Researcher: The target is 4-amino-4-deoxychorismate mutase from Streptomyces pseudovenezuelae.

Target sequence: MTQQDELHRLRSELDTLDGTLLDTLRRRIDCGVRIARYKSRHGVPMMQPGRVNLVKERAARYAATHGLDETFLVNLYDAIITEMCRVEDLVMSRANQPSGDLR

Starting minibinder: LLAVLRRIKREITAAYDRAEEAYFREMAELRRRGASPRARRRLRRYYFGLLRRYFRLWMRFDRGDWRVRAELRR

Predicted complex (target, then binder):
């Protein structure tokens, strides 16, 4: 009975952490959308190699400091960056469509 | 291999940065001359397309860089 109770508690902790993780990821994507809209309105170029390098190197250092797998964290951020690129393309595509609406 | 990949990444970054600088310089010139919104949109479209292509190319070599790093750690 205590072994099953401990597994249940650990799983509940994992579920809570997953909720925080998902909400933080949603907020990060939302921030990226706002940035993309700003870039579109103000004619600022999209994502830069320097920014990607900064983010991936930071993930690698974090992995080293906390005993996590470097490849895992860097691949996670590559996926996040890829999604942000998709979002930026979508935002920029919508901005180009209204170009004929300059009334 | 790592050194080559990183050299290529630096070269693409330099090309990206030069194109970005050219965009801002040429856009500023168009604005100073009172160029039409259509002319400004055309310039932006050209450079944003170029910057996107450089960025995508850079990402391919960046993924290779990280893959080689991981292999060397084994």
């Amino acid at each position: 009975m205590t072994q099953q109770d401990e597994l249940h508690r650990l799983r509940s902790e994992l579920d809570t952490l997953d909720g925080t993780l998902l909400d933080t990821l949603r907020r990060r994507i939302d921030c990226g959308v706002r940035i993309a809209r700003y870039k579109s309105r103000h004619g600022v170029p999209m994502m830069q190699p320097g920014r990607v390098n900064l983010v991936k190197e930071r993930a690698a250092r974090y992995a080293a400091t906390h005993g996590l797998d470097e490849t895992f964290l860097v691949n996670l951020y590559d996926a996040i960056i890829t999604e942000m690129c998709r979002v930026e393309d979508l935002v920029m595509s919508r901005a180009n469509q209204p170009s004929g609406d300059l009334r | 291999l790592l050194a080559v990949l990183r050299r290529i990444k630096r070269e693409i970054t330099a090309a990206y940065d030069r194109a970005e600088e050219a965009y801002f310089r040429e856009m500023a010139e168009l604005r100073r001359r009172g160029a039409s919104p259509r002319a400004r949109r055309r310039l932006r479209r050209y450079y944003f397309g170029l910057l996107r292509r450089y960025f995508r190319l850079w990402m391919r070599f960046d993924r290779g860089d990280w893959r080689v790093r991981a292999e060397l750690r084994r």

Modeller: All the structures and effects on binding we discuss are computed predictions, not laboratory measurements.

Researcher: The first design changes the binder's arginine 63 to tyrosine. In helix 2, the arginine forms a salt bridge with target Asp78 and a hydrogen bond to Thr82. What happens?

Modeller: The modelled interaction gets weaker. Tyr63 only grazes Asp78, and both bonds disappear. A neutral ring probably cannot replace a long, positive side chain beside that carboxylate. The starting design remains the template, the best so far, on which each change is made.

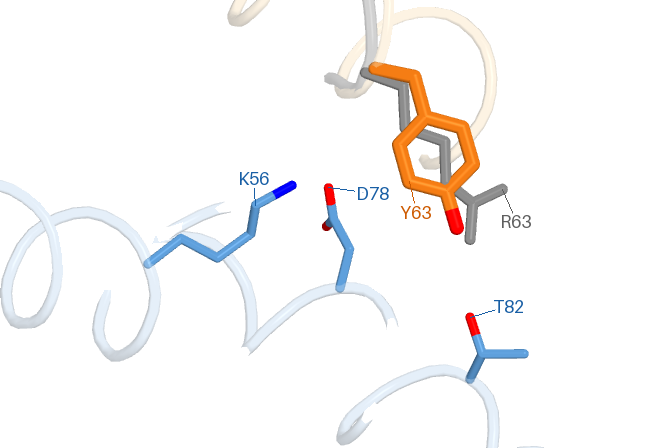
Arginine 63 to tyrosine near target Lys56, Asp78 and Thr82, with the old side chain gray, the new one orange and target residues blue. Only one of the repeated predictions is pictured each time, with dashes for its possible hydrogen bonds; a bond that most other predictions lack is treated as absent in the text.

Researcher: What about arginine 44 to glutamine with valine 68 to alanine, both in helix 2? Arg44 hydrogen-bonds to target Ser40 and rests against Gly43, while Val68 has no lasting target contact.

Modeller: Together they make the modelled interaction stronger, and this becomes the template. Gln44 only brushes Ser40 and Gly43, and Ala68 stays clear of the target. Binder Phe48 now reaches target Met92, and binder Arg52 gains Cys85 and a salt bridge with Glu88, although binder Tyr16 and Glu20 each lose a hydrogen bond. Helix 2 may settle more favorably, but neither change can be credited alone.

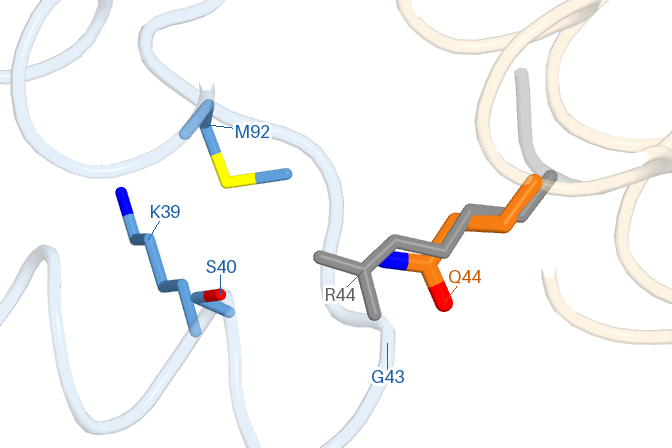
Arginine 44 to glutamine, with target Lys39, Ser40, Gly43 and Met92.

Researcher: And methionine 59 to lysine? The methionine, in helix 2, lies against target Val52.

Modeller: The modelled interaction gets much weaker. Lys59 forms a salt bridge with target Asp78 and a hydrogen bond to Thr82, but leaves Val52. Binder Arg63 already serves those polar partners, so the lysine may duplicate its role while giving up useful hydrophobic contact.

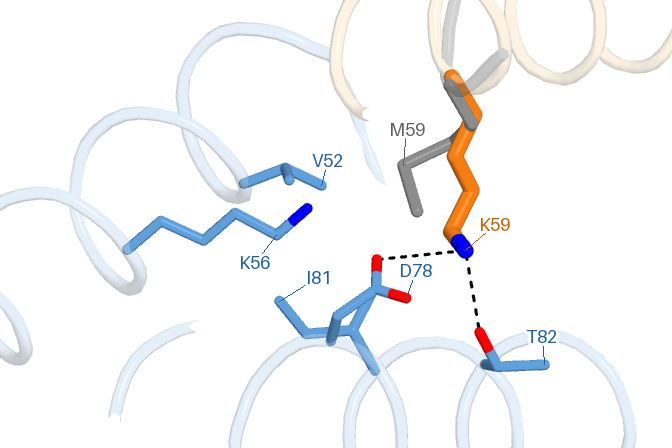
Methionine 59 to lysine, with target Val52, Asp78 and Thr82.

Researcher: Take phenylalanine 48 to tyrosine with aspartate 62 to methionine. Both are in helix 2, where Phe48 covers target Gly43, Val44, Pro45 and Met92, and Asp62 forms a salt bridge with target Lys56.

Modeller: This pair leaves the modelled interaction far weaker. Tyr48 keeps Met92, touches Met46 and hydrogen-bonds to Asp89, but abandons the loop from Gly43 to Pro45. Met62 touches Lys56 without pairing with its charge. Either loss could be responsible.

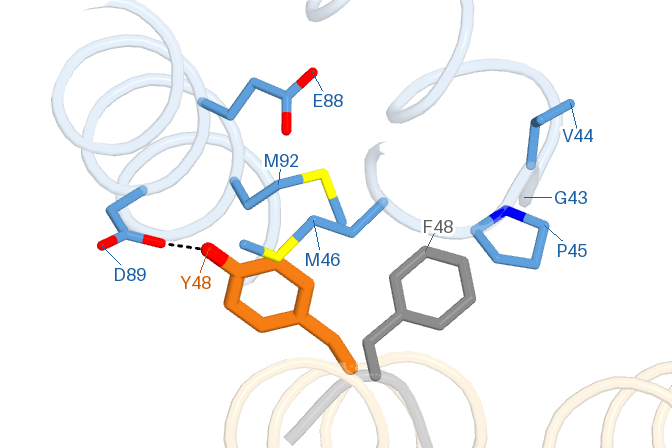
Phenylalanine 48 to tyrosine, with target Gly43 to Met46, Asp89 and Met92.

Researcher: Suppose we combine phenylalanine 48 to lysine with arginine 52 to tyrosine. Phe48 has those loop and Met92 contacts, and Arg52, a helical turn away, touches target Cys85 and pairs with Glu88 and Asp89.

Modeller: The result is a weaker modelled interaction. Lys48 retains only Met92, and Tyr52 lies against Met46 with the salt bridges gone. Binder Glu20, Tyr23 and Phe24 also lose target Pro45. The pair seems to disturb both loop packing and charge matching.

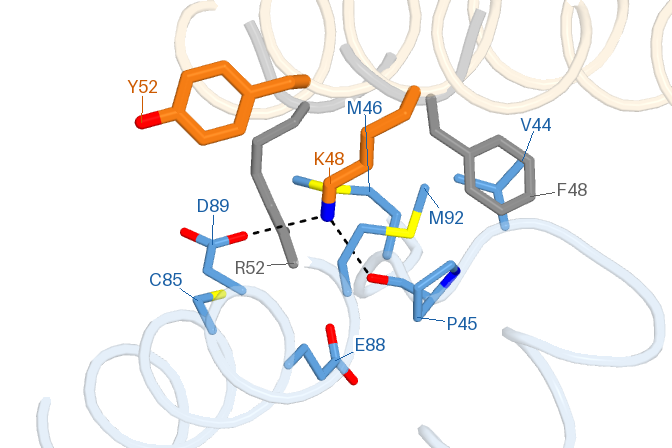
Phenylalanine 48 to lysine and arginine 52 to tyrosine, with target Pro45, Met46, Glu88, Asp89 and Met92.

Researcher: How does phenylalanine 55 to tyrosine fare? This helix 2 ring sits among target Met47, Gln48, Pro49, Val52 and Cys85.

Modeller: The modelled interaction weakens. Tyr55 touches the same residues, so its contacts alone don't explain that. Its hydroxyl finds no hydrogen bond to the target and may be costly to bury in this largely nonpolar site. Binder Arg52 also loses Cys85 and Glu88, as it does in the Lys59 design.

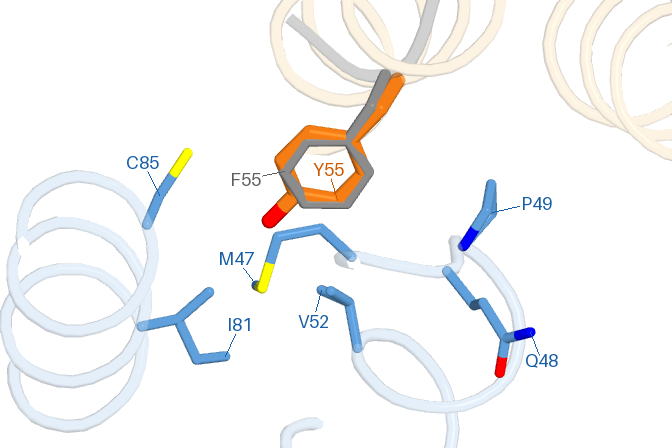
Phenylalanine 55 to tyrosine, with target Met47, Gln48, Pro49, Val52 and Cys85.

Researcher: In helix 1, what about tyrosine 23 to leucine? The tyrosine hydrogen-bonds to the backbone of target Gly43 and leans on Pro45.

Modeller: That makes the modelled interaction weaker. Leu23 scarcely reaches either residue, even though binder Gln44 picks up backbone hydrogen bonds to target Ser40 and Gly43. Leucine is shorter and has no hydroxyl, so it probably holds this edge of the loop less well.

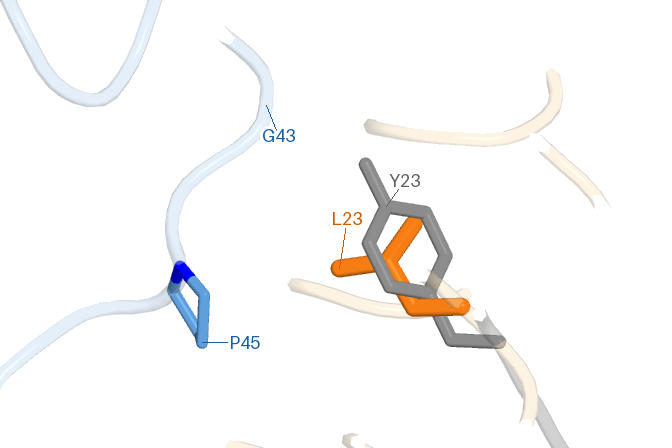
Tyrosine 23 to leucine, with target Gly43 and Pro45.

Researcher: What does aspartate 62 to serine do? The aspartate is the one paired with target Lys56.

Modeller: The modelled interaction becomes much weaker. Ser62 hardly touches Lys56, and binder Arg52 again loses Cys85 and Glu88. Serine is polar but short and uncharged, and as this is the only change, it suggests that the negative charge beside Lys56 matters.

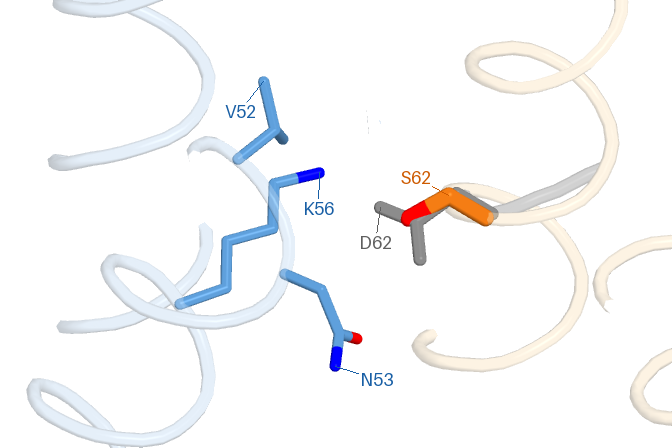
Aspartate 62 to serine, with target Val52, Asn53 and Lys56.

Researcher: Then consider aspartate 62 to tryptophan with arginine 73 to histidine. Asp62 pairs with target Lys56, and Arg73, in the binder's terminal loop, pairs with target Glu70.

Modeller: Here the modelled interaction is far weaker. Trp62 spreads over Lys56, Val74 and Asp78, His73 makes no stable contact, and binder Met59 loses target Val52. The added surface apparently cannot make up for the lost salt bridges, though the two changes' shares are unclear.

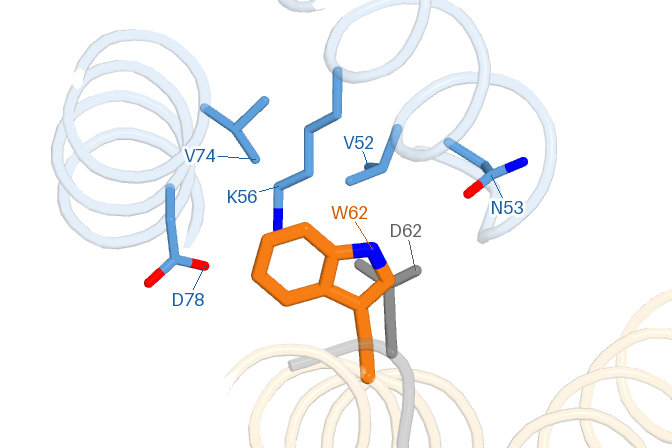
Aspartate 62 to tryptophan, with target Lys56, Val74 and Asp78.

Researcher: And phenylalanine 55 to alanine, at the ring surrounded by target Met47, Gln48, Pro49, Val52 and Cys85?

Modeller: The modelled interaction weakens greatly. Ala55 touches only Met47, and binder Met59 shifts from target Val52 to Ile81. A methyl group probably leaves a gap in the middle of the interface. Taken with the tyrosine result, this site seems to prefer a side chain that is both large and nonpolar.

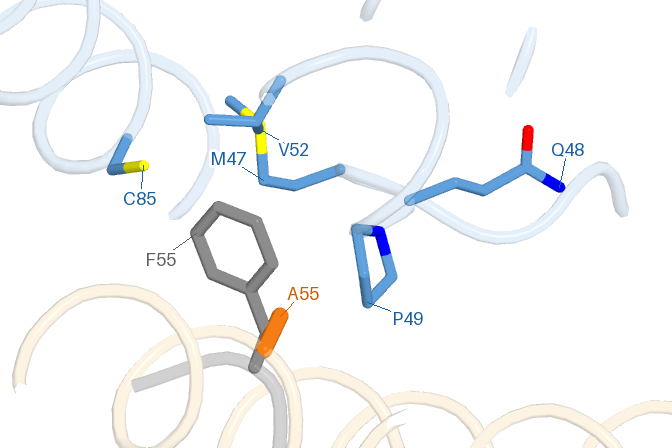
Phenylalanine 55 to alanine, with target Met47, Gln48, Pro49, Val52 and Cys85.

Researcher: What about tyrosine 23 to phenylalanine with tryptophan 66 to arginine? Tyr23 bonds to the target's Gly43 backbone and touches Pro45. Trp66, late in helix 2, lies across target Lys56, Glu57, Ala60, Glu70 and Val74.

Modeller: They give a much weaker modelled interaction. Phe23 rests on Gly43 and Pro45 but cannot form the hydrogen bond. Arg66 gains a salt bridge with Glu57, yet loses Ala60 and Glu70 and brings its positive charge close to Lys56. Repulsion and the loss of a broad ring are plausible causes, but the missing hydroxyl may contribute too.

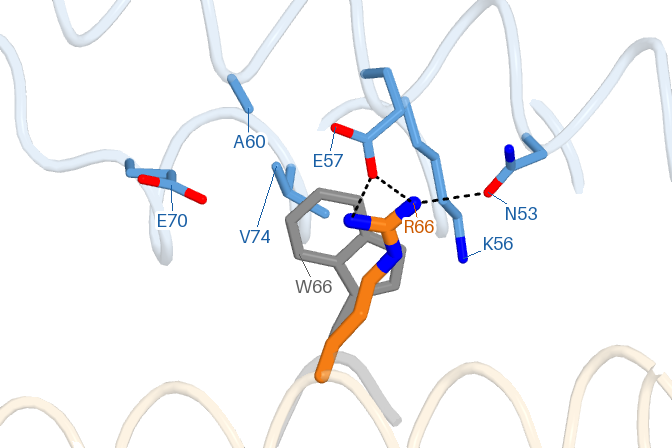
Tryptophan 66 to arginine, with target Lys56, Glu57, Ala60, Glu70 and Val74.

Researcher: How about phenylalanine 48 to tryptophan by itself? The phenylalanine touches target Gly43, Val44, Pro45 and Met92.

Modeller: The modelled interaction gets weaker. Trp48 keeps all those partners and adds Ser40, so the contacts offer no clear explanation. The larger ring may fit less comfortably between the loop and Met92.

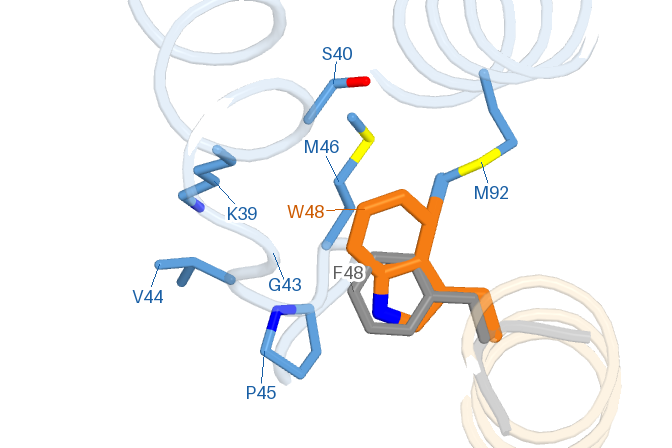
Phenylalanine 48 to tryptophan, with target Ser40, Gly43, Val44, Pro45 and Met92.

Researcher: What follows from tryptophan 58 to glutamate? That helix 2 tryptophan rests on target Pro49, Val52 and Asn53.

Modeller: A far weaker modelled interaction follows. Glu58 keeps only Pro49, and neighboring binder Met59 also loses Val52. A smaller, charged side chain is probably a poor cover for this mostly nonpolar patch, and it gains no salt bridge in return.

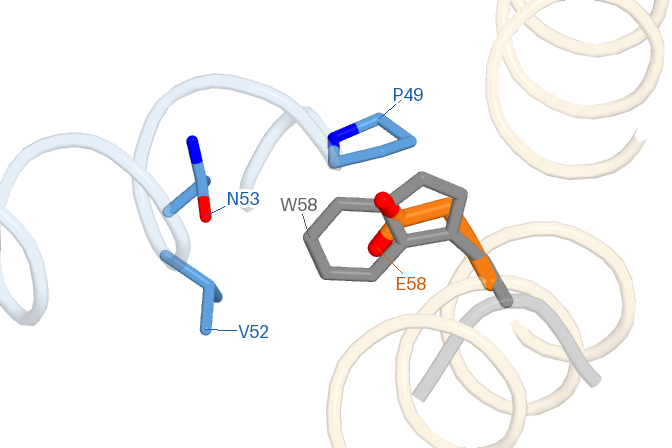
Tryptophan 58 to glutamate, with target Pro49, Val52 and Asn53.

Researcher: Take arginine 56 to isoleucine with arginine 73 to glutamine. Arg56, in helix 2, forms a salt bridge with target Asp89, and Arg73 forms one with target Glu70.

Modeller: With both changes, the modelled interaction is weaker. Ile56 has no persistent target contact, and Gln73 only skims Glu70. Removing positive partners from these acidic residues is the likely cost, although I can't say which matters more.

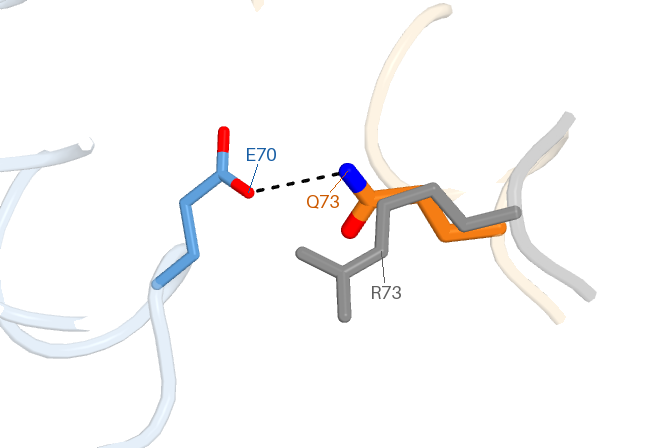
Arginine 73 to glutamine, with target Glu70.

Researcher: And arginine 45 to threonine? This helix 2 arginine only brushes target Asn96.

Modeller: The modelled interaction is about the same, and the change is not carried forward. Thr45 touches Asn96 just as lightly. The position lies at the rim, where there seems to be little to lose.

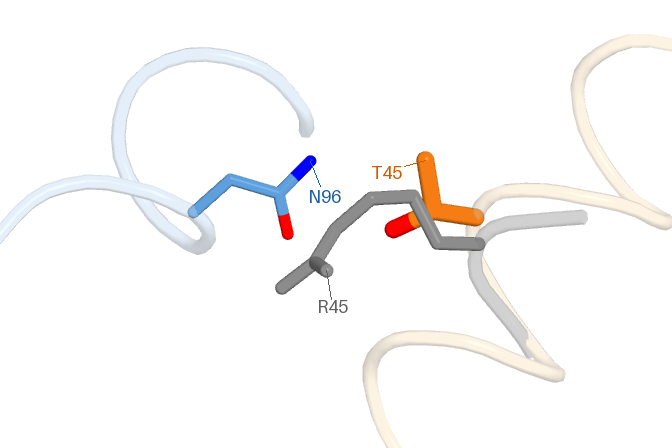
Arginine 45 to threonine, with target Asn96.

Researcher: What about aspartate 62 to proline, at the helix 2 position that pairs with target Lys56?

Modeller: The modelled interaction gets much weaker, and the binder has no reliable predicted placement, so I can't describe new contacts. Proline removes the charge, as every replacement tried here does. It also lacks the backbone amide hydrogen that a helix needs and may bend helix 2.

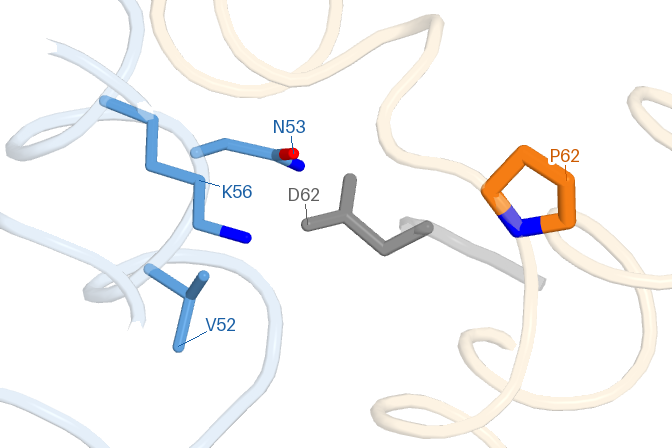
Aspartate 62 to proline, laid onto the template's pose, with target Val52, Asn53 and Lys56.

Researcher: How does arginine 41 to histidine do? The arginine, in helix 2, has no consistent contact with the target.

Modeller: It leaves the modelled interaction essentially unchanged, so the template keeps arginine. His41 does touch and hydrogen-bond to target Asn96. An exposed bond like this may add little because water satisfies both partners nearly as well.

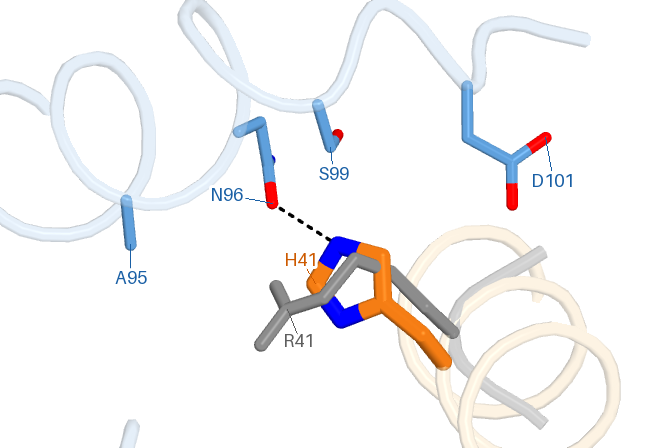
Arginine 41 to histidine, with target Ala95, Asn96, Ser99 and Asp101.

Researcher: Consider phenylalanine 24 to leucine with alanine 70 to leucine. Phe24, in helix 1, rests on target Pro45, while Ala70, in helix 2, just grazes target Thr71.

Modeller: The modelled interaction comes out weaker. Leu24 still touches Pro45, and Leu70 presses against target Glu70 and Thr71, while binder Trp66 loses Glu70. Leu70 may crowd the tryptophan, or Leu24 may suit the proline less than a flat ring does. This design cannot separate the two.

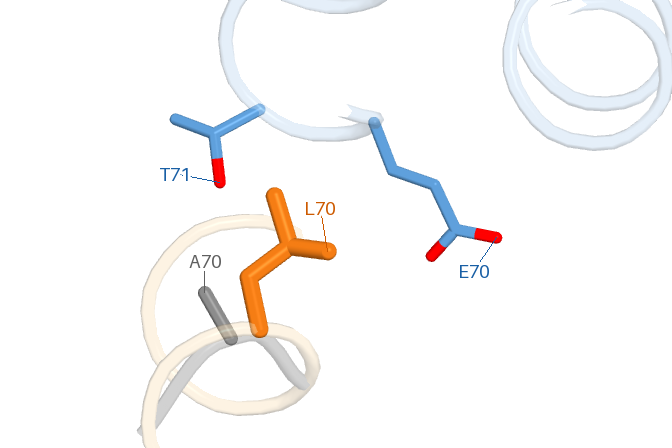
Alanine 70 to leucine, with target Glu70 and Thr71.

Researcher: And leucine 51 to methionine? The leucine, in helix 2, also lies against target Pro45.

Modeller: The modelled interaction gets stronger, and this becomes the template. Met51 stays on Pro45, binder Gln44 gains a hydrogen bond to the target's Ser40 backbone, and binder Phe48 adds Met46. A flexible, unbranched side chain may let the loop nestle in better. Those same gains appear in the weaker design with Leu24 and Leu70, however, so they aren't the whole explanation.

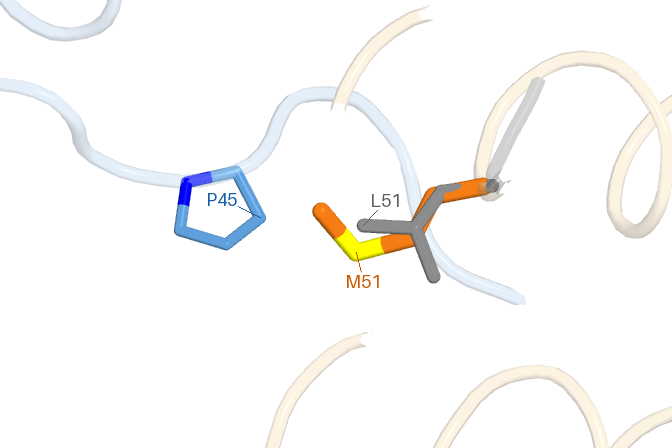
Leucine 51 to methionine, with target Pro45.

Researcher: Which design is best overall?

Modeller: The one combining arginine 44 to glutamine, valine 68 to alanine and leucine 51 to methionine. Its modelled interaction is much stronger than the starting design's, and its interface is predicted with confidence.

Final sequence: LLAVLRRIKREITAAYDRAEEAYFREMAELRRRGASPRARRRLQRYYFGLMRRYFRLWMRFDRGDWRARAELRR

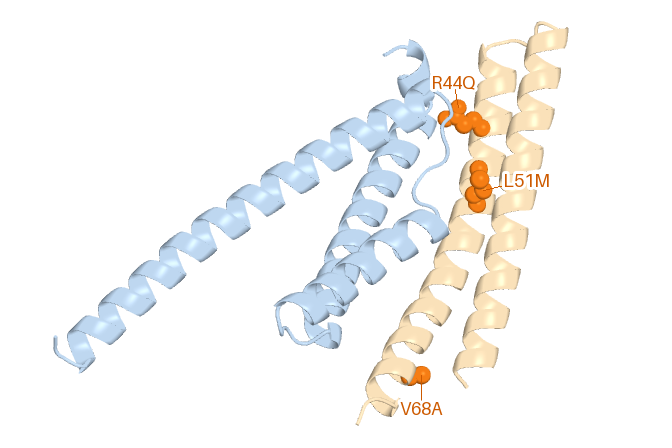
The whole final complex, with the target pale blue, the binder pale orange and the side chains that differ from the start as orange spheres.

Researcher: So what does this target want from a binder?

Modeller: The predictions favor a hydrophobic core along the target's stretch from Gly43 to Val52. On the binder, that means phenylalanine at 48 and 55, tryptophan at 58, methionine at 51 and 59, and tyrosine at 23 to reach the Gly43 backbone. Phe24 and Trp66 also look worth keeping, though they change only alongside other residues.

Around that core, the predictions favor matched charges, above all binder Asp62 against target Lys56, along with binder Arg63 against Asp78. Paired changes also support binder arginines at 52 and 56 facing target Glu88 and Asp89, and at 73 facing Glu70. Gln44 and Ala68 are favored as a pair, while rim positions 41 and 45 tolerate the replacements tried.

The predictions argue against shrinking the core rings, putting charge at 58 or 59, adding a hydroxyl at 55, enlarging the ring at 48, or replacing Asp62 with a neutral residue, proline included. Extra contacts alone do not ensure stronger predicted binding, particularly when they come at the cost of existing packing or a salt bridge.